# Fitting a minibinder to the helical surface of NicR

This site on NicR, an HTH-type transcriptional repressor from Pseudomonadota, mixes small nonpolar side chains with glutamates, arginines and neutral polar groups. A binder has to cover the greasy parts while compensating any polar group that it takes away from water.

Target sequence: MAQLGARPGFLIRRLHQIHVALFAEECGVFGITPVQYSIMCVAQARPGLDQSELTQEVGVDRATLANVLARLEKRALVRRERTTRDRRLKRVYLTETGAALLEEMAEPARRAHARTIAALTGGDRDAFLDALTRLVIAGNEYGRAPMRIG

Starting minibinder, 94 residues: ERRISLRDFLRQFFIYLEEQGDAGSEEDRVEILRFFLNVFIQQRGRNSPEAQEFARRILEIFRSALRGSGGDLEDFLDALDNFDDDFDEFFEDS

The two are predicted to dock like this:
């Protein structure tokens, strides 16, 4: 039983839940979750990605992305436009309302991320982030939605 | 201005659960809410036996809502409508 708490999958899930709760504390007044925030940031940096490309950029599965996009579109934070070449292919863009919201969220979101790992200091923090990055890169091709690194 | 209300915090919890897609068992959802409430309490600096009792009551309301209606946000919020408003003021007085 004590060994269950040391398993990487359990620890990763717990840390993720802690991060989501801290993000809710800092950014919940905006009604935006971490996945929603990531999608908006990607849409700002790379306008016009379709759902498949967004799945790769954000690292969530297709069903999750579809649900999140629908919520963001309902709030007019993103918009989707059909291409002339394939009407099933919709490109995602951040709206002016969405961009203004990202501006307001920049500092609270930074605090949420920093607080998630605040118990680690100096070299321990750097080593943790490096190890996590290496694990994600090595495992990226096995995931249902491989992330773009960087 | 930057302090999320308990009600909005709980709404974020439900959005998070829906985004999971495979939320697991009733007890998994209750455990996730317990973590969320502990974060909320600790971030307000008001961790006390009274705050823990309020959290326990919220967890009971949530568990009851899960059994009655399958965990719908509206069912949970409906169950909270009878909740004592003193809880909200307890966290907002500081």
């Amino acid at each position: 039983m004590a060994q269950l708490g040391a398993r990487p999958g359990f620890l990763i899930r717990r840390l993720h839940q802690i991060h989501v709760a801290l993000f809710a504390e800092e950014c919940g007044v905006f009604g935006i979750t971490p996945v929603q925030y990531s999608i908006m940031c990607v849409a700002q940096a790379r306008p016009g990605l379709d759902q498949s490309e967004l799945t790769q950029e954000v690292g969530v599965d297709r069903a999750t992305l579809a649900n999140v996009l629908a919520r963001l579109e309902k709030r007019a934070l993103v918009r989707r436009e059909r291409t002339t070449r394939d009407r099933r292919l919709k490109r995602v863009y951040l709206t002016e309302t969405g961009a203004a919201l990202l501006e307001e969220m920049a500092e609270p979101a930074r605090r949420a991320h920093a607080r998630t790992i605040a118990a680690l200091t100096g070299g321990d923090r750097d080593a943790f982030l490096d190890a996590l990055t290496r694990l994600v890169i090595a495992g990226n091709e096995y995931g249902r939605a491989p992330m773009r690194i960087g | 201005e930057r302090r999320i209300s308990l009600r909005d915090f709980l709404r974020q919890f439900f959005i998070y659960l829906e985004e999971q897609g495979d939320a697991g068992s009733e007890e998994d959802r209750v455990e996730i809410l317990r973590f969320f409430l502990n974060v909320f309490i600790q971030q307000r600096g008001r961790n006390s036996p009274e705050a823990q009792e309020f959290a326990r009551r919220i967890l009971e309301i949530f568990r009851s809502a899960l059994r009655g209606s399958g965990g719908d946000l509206e069912d949970f919020l409906d169950a909270l409508d009878n909740f004592d408003d003193d809880f909200d003021e307890f966290f907002e007085d500081s």

All structures and binding outcomes here are computed predictions, and none comes from an assay. Every mutation is in the binder, and each design is compared with its parent, the best design up to that point.

## The N-terminal loop and helix 1

Problem: What does Arg2Tyr do in the binder's N-terminal loop?

Solution: Predicted affinity stays about level, and the parent is kept. Arg2 only grazes target Glu25 and Val29, so it may have little to lose here. The tyrosine cannot be placed reliably.

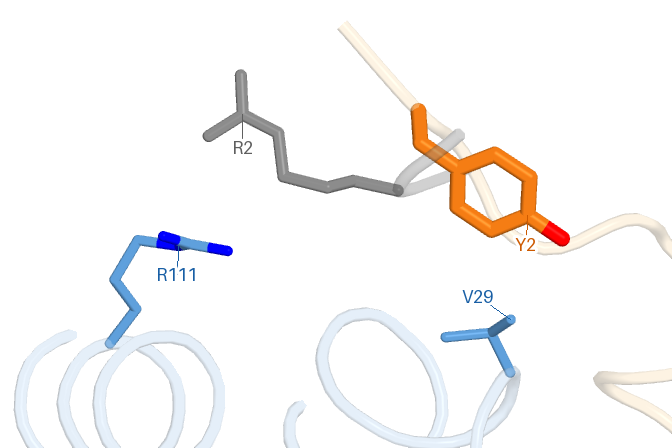
Arg2Tyr with target Val29 and Arg111, showing the old side chain in gray, the new one in orange and target residues in blue. Throughout, dashed lines are the polar contacts of just the one model drawn; only those that persist from model to model count as bonds in the text.

Problem: How does Ile4Gln, a longer and polar side chain in the same loop, fare?

Solution: Computed binding goes down, so Ile4 stays. It rests against target Glu25, Gly28 and Val29, at the end of a helix. The glutamine's position is uncertain, but a long, flexible chain may fit there less well than a compact, branched one.

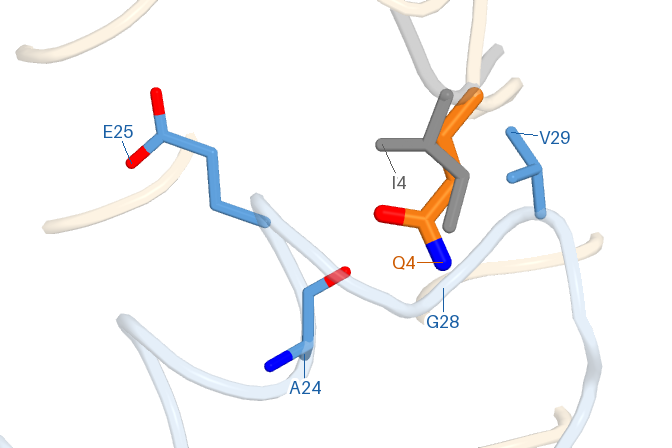
Ile4Gln with target Ala24, Glu25, Gly28 and Val29.

Problem: What follows when Glu19Tyr replaces an acid in helix 1 with an aromatic ring?

Solution: Predicted affinity falls, and the mutation is dropped. Glu19 hydrogen-bonds to target Thr33 and Gln36, lies against Thr33 and Val68, and makes a backbone hydrogen bond with Thr64. The variant has no dependable structure, though a bulky phenol probably cannot reproduce the carboxylate's bonding geometry.

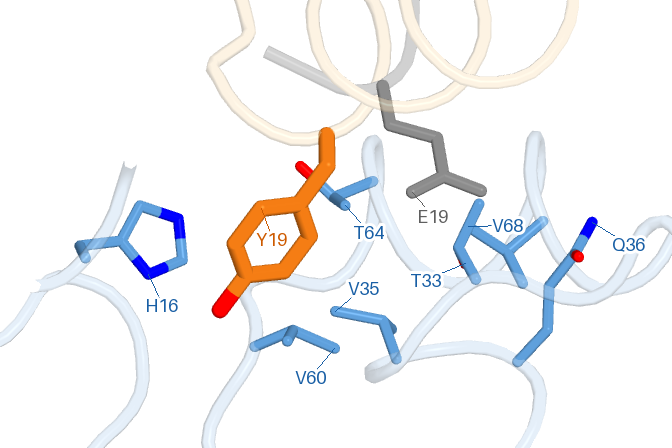
Glu19Tyr with target residues including Thr33, Gln36, Thr64 and Val68.

Problem: What is the effect of Ile4Trp, which puts a large ring system in the loop?

Solution: The design is less likely to bind, by the model, and the parent stands. Where the tryptophan sits is unclear. It may be too large for the spot that isoleucine occupies beside target Gly28 and Val29.

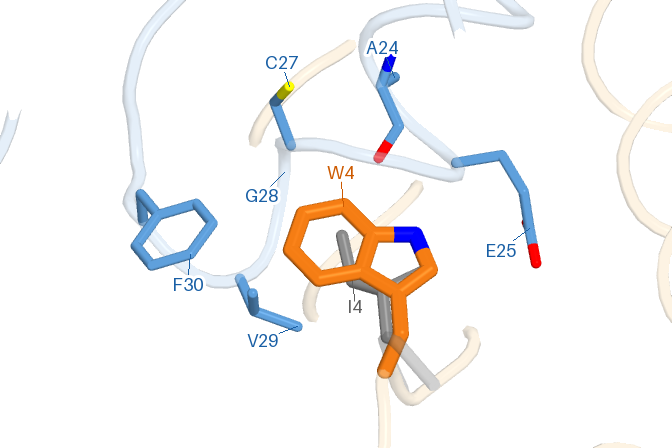
Ile4Trp laid onto the parent's pose, with target Ala24, Glu25, Cys27, Gly28, Val29 and Phe30.

## Helix 2 and the loop

Problem: How does helix 2 respond to Phe35Trp/Phe36Met?

Solution: The pair is expected to hurt binding and is not kept. Binder Phe35 leans on target Arg14, while binder Phe36 covers target Val20 and Ala21. One ring grows and the other becomes a flexible chain, but neither is placed with confidence, and their effects cannot be separated.

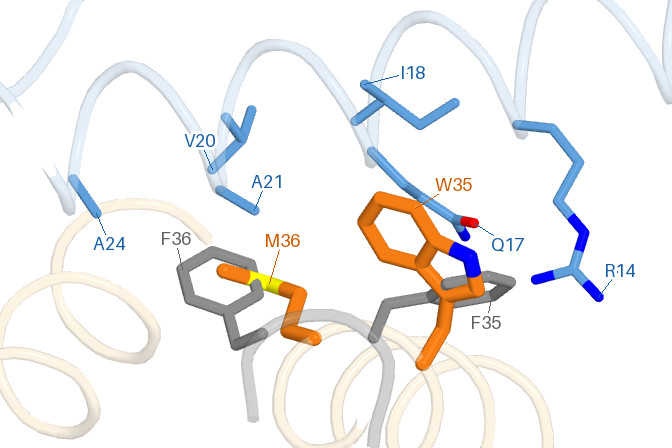
Phe35Trp/Phe36Met with target Arg14, Gln17, Ile18, Val20, Ala21 and Ala24.

Problem: What does Phe35Ile, a branched aliphatic side chain in helix 2, do?

Solution: Predicted affinity rises, and this design becomes the parent. Where phenylalanine meets only target Arg14, isoleucine also touches Gln17 and Ile18. Elsewhere, binder Gln12 reaches target Ala24, binder Val39 reaches target Leu22, and binder Glu19 forms a salt bridge with target Arg71. The smaller side chain may let the helices settle together more comfortably.

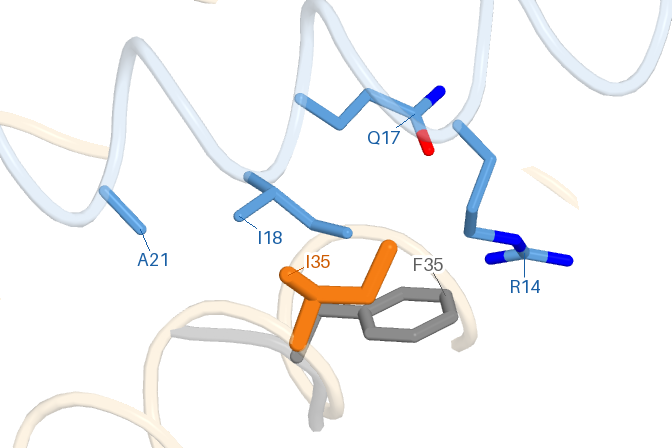
Phe35Ile with target Arg14, Gln17, Ile18 and Ala21.

Problem: What happens when Ile4Glu brings a negative charge into the loop?

Solution: Computed binding goes down sharply, and Ile4 is retained. In this parent it contacts target Gly28 and Val29. The glutamate has no trustworthy placement, but it plausibly gives up that nonpolar fit and is repelled by nearby target Glu25.

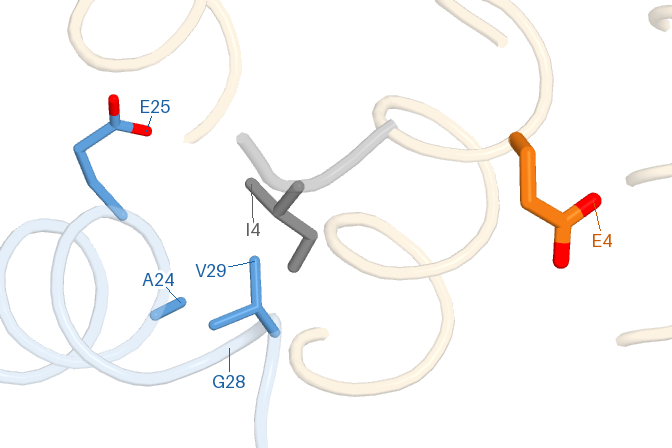
Ile4Glu laid onto the parent's pose, with target Ala24, Glu25, Gly28 and Val29.

Problem: How does Gln43Arg, a positive charge further along helix 2, compare?

Solution: In the model it scores far above the parent, and it is carried forward. Gln43 lies against target Glu25 and hydrogen-bonds to target Arg115. Arginine keeps the Glu25 contact and forms salt bridges with target Glu25 and Glu26. Pairing with these acids apparently outweighs the like charges of target Arg111 and Arg115 close by.

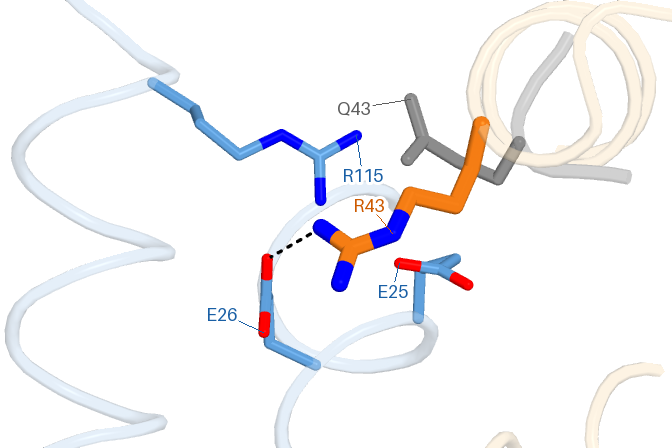
Gln43Arg with target Glu25, Glu26 and Arg115.

## The faces of the two helices

Problem: What comes of Glu18Arg/Phe36Tyr, a charge reversal in helix 1 and an added hydroxyl in helix 2?

Solution: Predicted affinity falls steeply, and neither mutation is kept. Glu18 forms a salt bridge with target Arg71, whereas Arg18 sets a like charge beside it. Tyr36 covers target Val20 and Ala21 just as phenylalanine does. Repulsion is a plausible cause, but the design does not separate it from any cost of the hydroxyl.

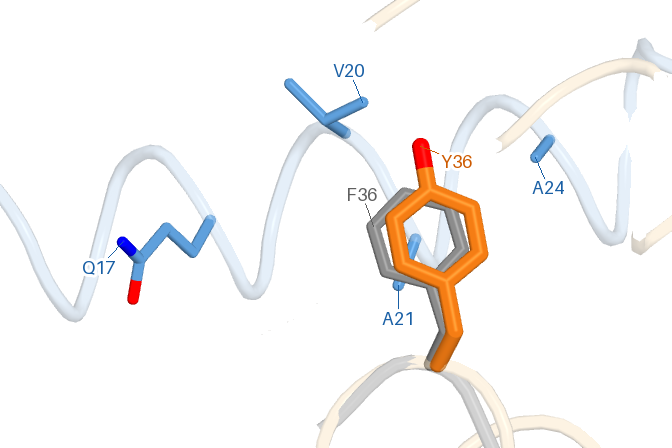
Phe36Tyr with target Gln17, Val20, Ala21 and Ala24.

Problem: With binder Arg43 in place, what does Ile35Phe do by returning the ring to helix 2?

Solution: The design is much less likely to bind, by the model, so Ile35 stays. Phenylalanine touches target Arg14 and Gln17 but misses Ile18. Binder Val39 loses target Glu25, although binder Arg43 gains contact with target Arg115. The predictions thus prefer isoleucine in two backgrounds, probably for its shape.

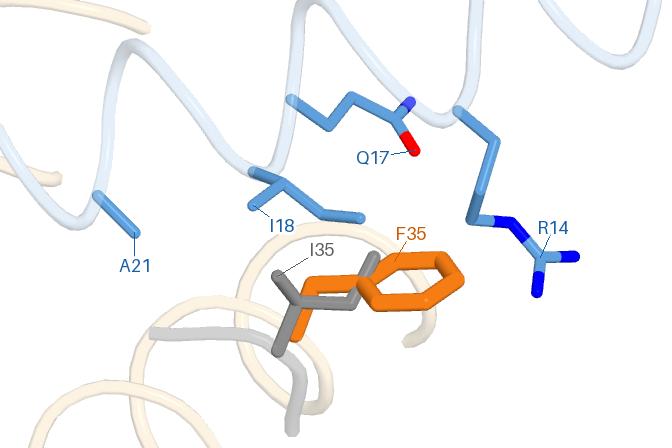
Ile35Phe with target Arg14, Gln17, Ile18 and Ala21.

Problem: How does Phe36Trp, a larger ring at the neighboring position, fare?

Solution: Computed binding is about unchanged, and the parent remains. Tryptophan keeps the contacts with target Val20 and Ala21 and extends to Ala24. These small side chains seem to leave room for a bigger ring without rewarding it.

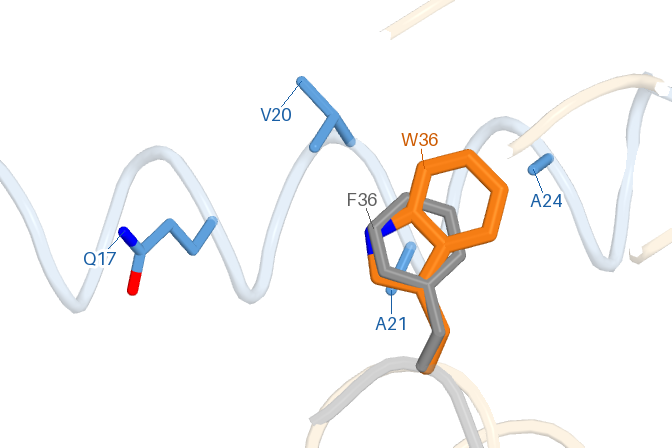
Phe36Trp with target Gln17, Val20, Ala21 and Ala24.

## Around the nonpolar patch

Problem: What do the polar substitutions Ile4Thr/Ile32Gln do, one in the loop and one in helix 2?

Solution: Together they are expected to help binding, and the design becomes the parent. Ile4 rests against target Glu25, Gly28 and Val29; Thr4 hydrogen-bonds to their backbone while still touching Gly28. Threonine is branched like isoleucine, and its hydroxyl may suit the exposed backbone at a helix end. Binder Ile32 contacts target Gln17, whereas Gln32 only skims target Arg13 and Gln17.

Other contacts shift too. Binder Gln12 gains a hydrogen bond to the backbone of target Ile32, and binder Phe40 and Arg43 reach target Glu25 and Leu22, respectively. Binder Glu1 loses its salt bridge with target Arg111, and binder Ile35 and Val39 part from target Ile18 and Glu25, respectively. Neither mutation can be credited alone.

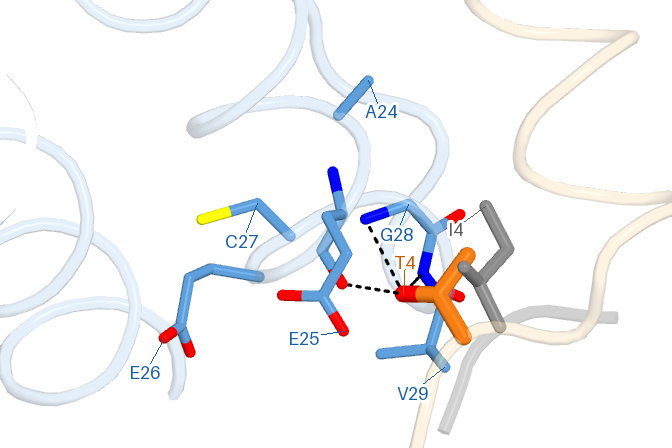
Ile4Thr with the target stretch from Ala24 to Val29.

Problem: What is the effect of Tyr16His, a smaller and more polar ring in helix 1?

Solution: Predicted affinity holds roughly steady, and Tyr16 is kept. Either ring lies against target Val20, which may be all this position needs. Binder Glu1 regains its salt bridge with target Arg111, with no evident net benefit.

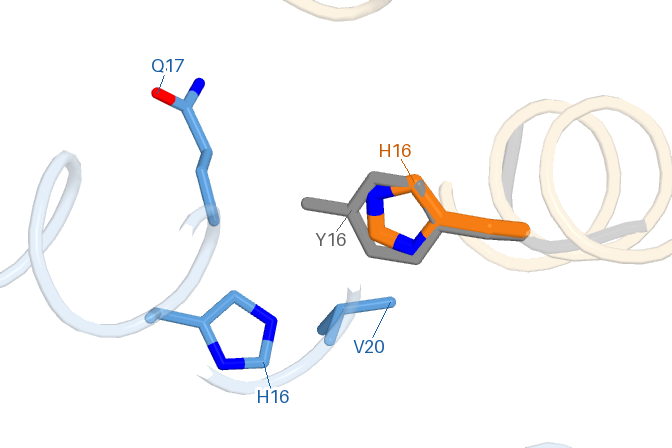
Tyr16His with target His16, Gln17 and Val20.

Problem: How does Glu19Tyr in helix 1 behave on the present parent?

Solution: Computed binding goes down a long way, and Glu19 stays. Tyrosine still touches target Thr33 and Val68, but the hydrogen bonds to Thr33 and Gln36 vanish. Binder Gln12, Phe40 and Arg43 also lose their links to target Ile32, Glu25 and Leu22, respectively. This suggests that packing alone cannot replace the glutamate's polar bonds.

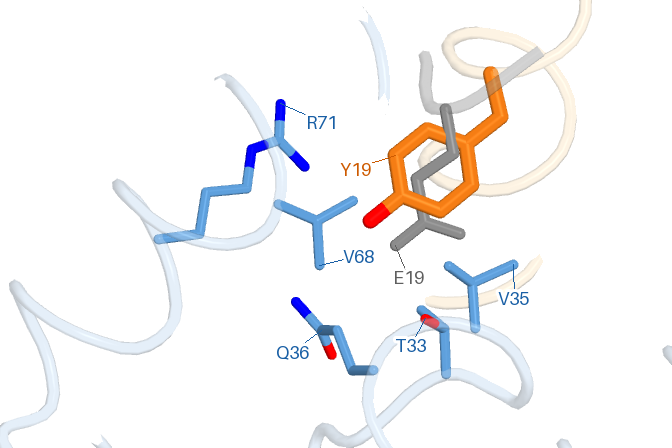
Glu19Tyr with target Thr33, Val35, Gln36, Val68 and Arg71.

Problem: What happens when Arg2Phe trades a charge in the loop for a nonpolar ring?

Solution: The design scores far below the parent in the model and is set aside. Arg2 now rests on target Val29, while phenylalanine merely brushes target Glu25. Binder Phe40 and Arg43 lose target Glu25 and Leu22, respectively, though binder Phe36 gains target Ala24. Arginine may matter more in this parent than when tyrosine replaces it in the starting design, but these modest shifts do not fully explain so large a fall.

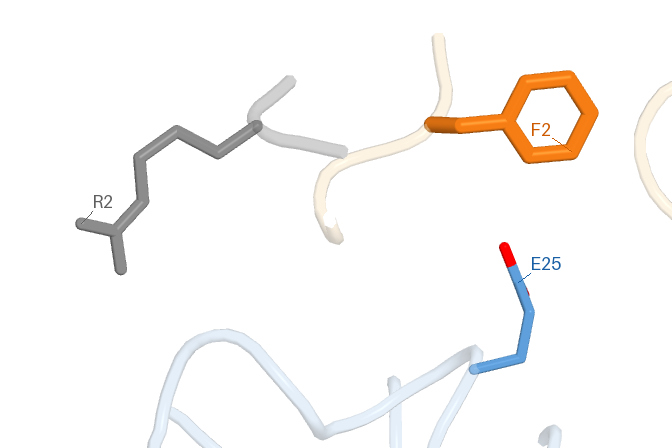
Arg2Phe with target Glu25, the parent binder laid onto the new pose.

## The whole interface

The best design overall carries Ile4Thr/Ile32Gln/Phe35Ile/Gln43Arg. Its computed binding is far above that of the starting design, and its interface is predicted with confidence.

Final sequence: ERRTSLRDFLRQFFIYLEEQGDAGSEEDRVEQLRIFLNVFIQRRGRNSPEAQEFARRILEIFRSALRGSGGDLEDFLDALDNFDDDFDEFFEDS

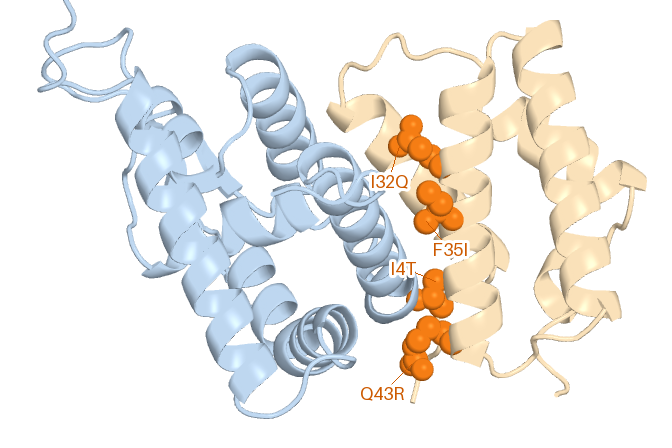
The final complex, with the target pale blue, the binder pale orange and side chains that differ from the start as orange spheres.

On helix 2, the predictions favor nonpolar side chains flanked by complementary charges. Position 35 prefers isoleucine to phenylalanine against target Arg14 and Gln17. Position 36 accepts phenylalanine or tryptophan over target Val20 and Ala21, a patch that binder Phe9, Tyr16 and Val39 help cover. Arginine at 43, paired with target Glu25 and Glu26, gives the clearest single gain. Binder Glu31 and Arg44 also form salt bridges, with target Arg14 and Glu25 respectively, though no mutation tests them.

On helix 1, the predictions favor glutamate at 19 for hydrogen bonding to target Thr33 and Gln36, and probably an acid at 18 facing target Arg71. In the loop, they favor keeping Arg2 and a compact, branched residue at 4, with threonine supported only alongside binder Gln32. By the model, the choices to avoid are long, bulky or acidic side chains at 4, tyrosine at 19, phenylalanine at 2 or 35, and the pairs Glu18Arg/Phe36Tyr and Phe35Trp/Phe36Met.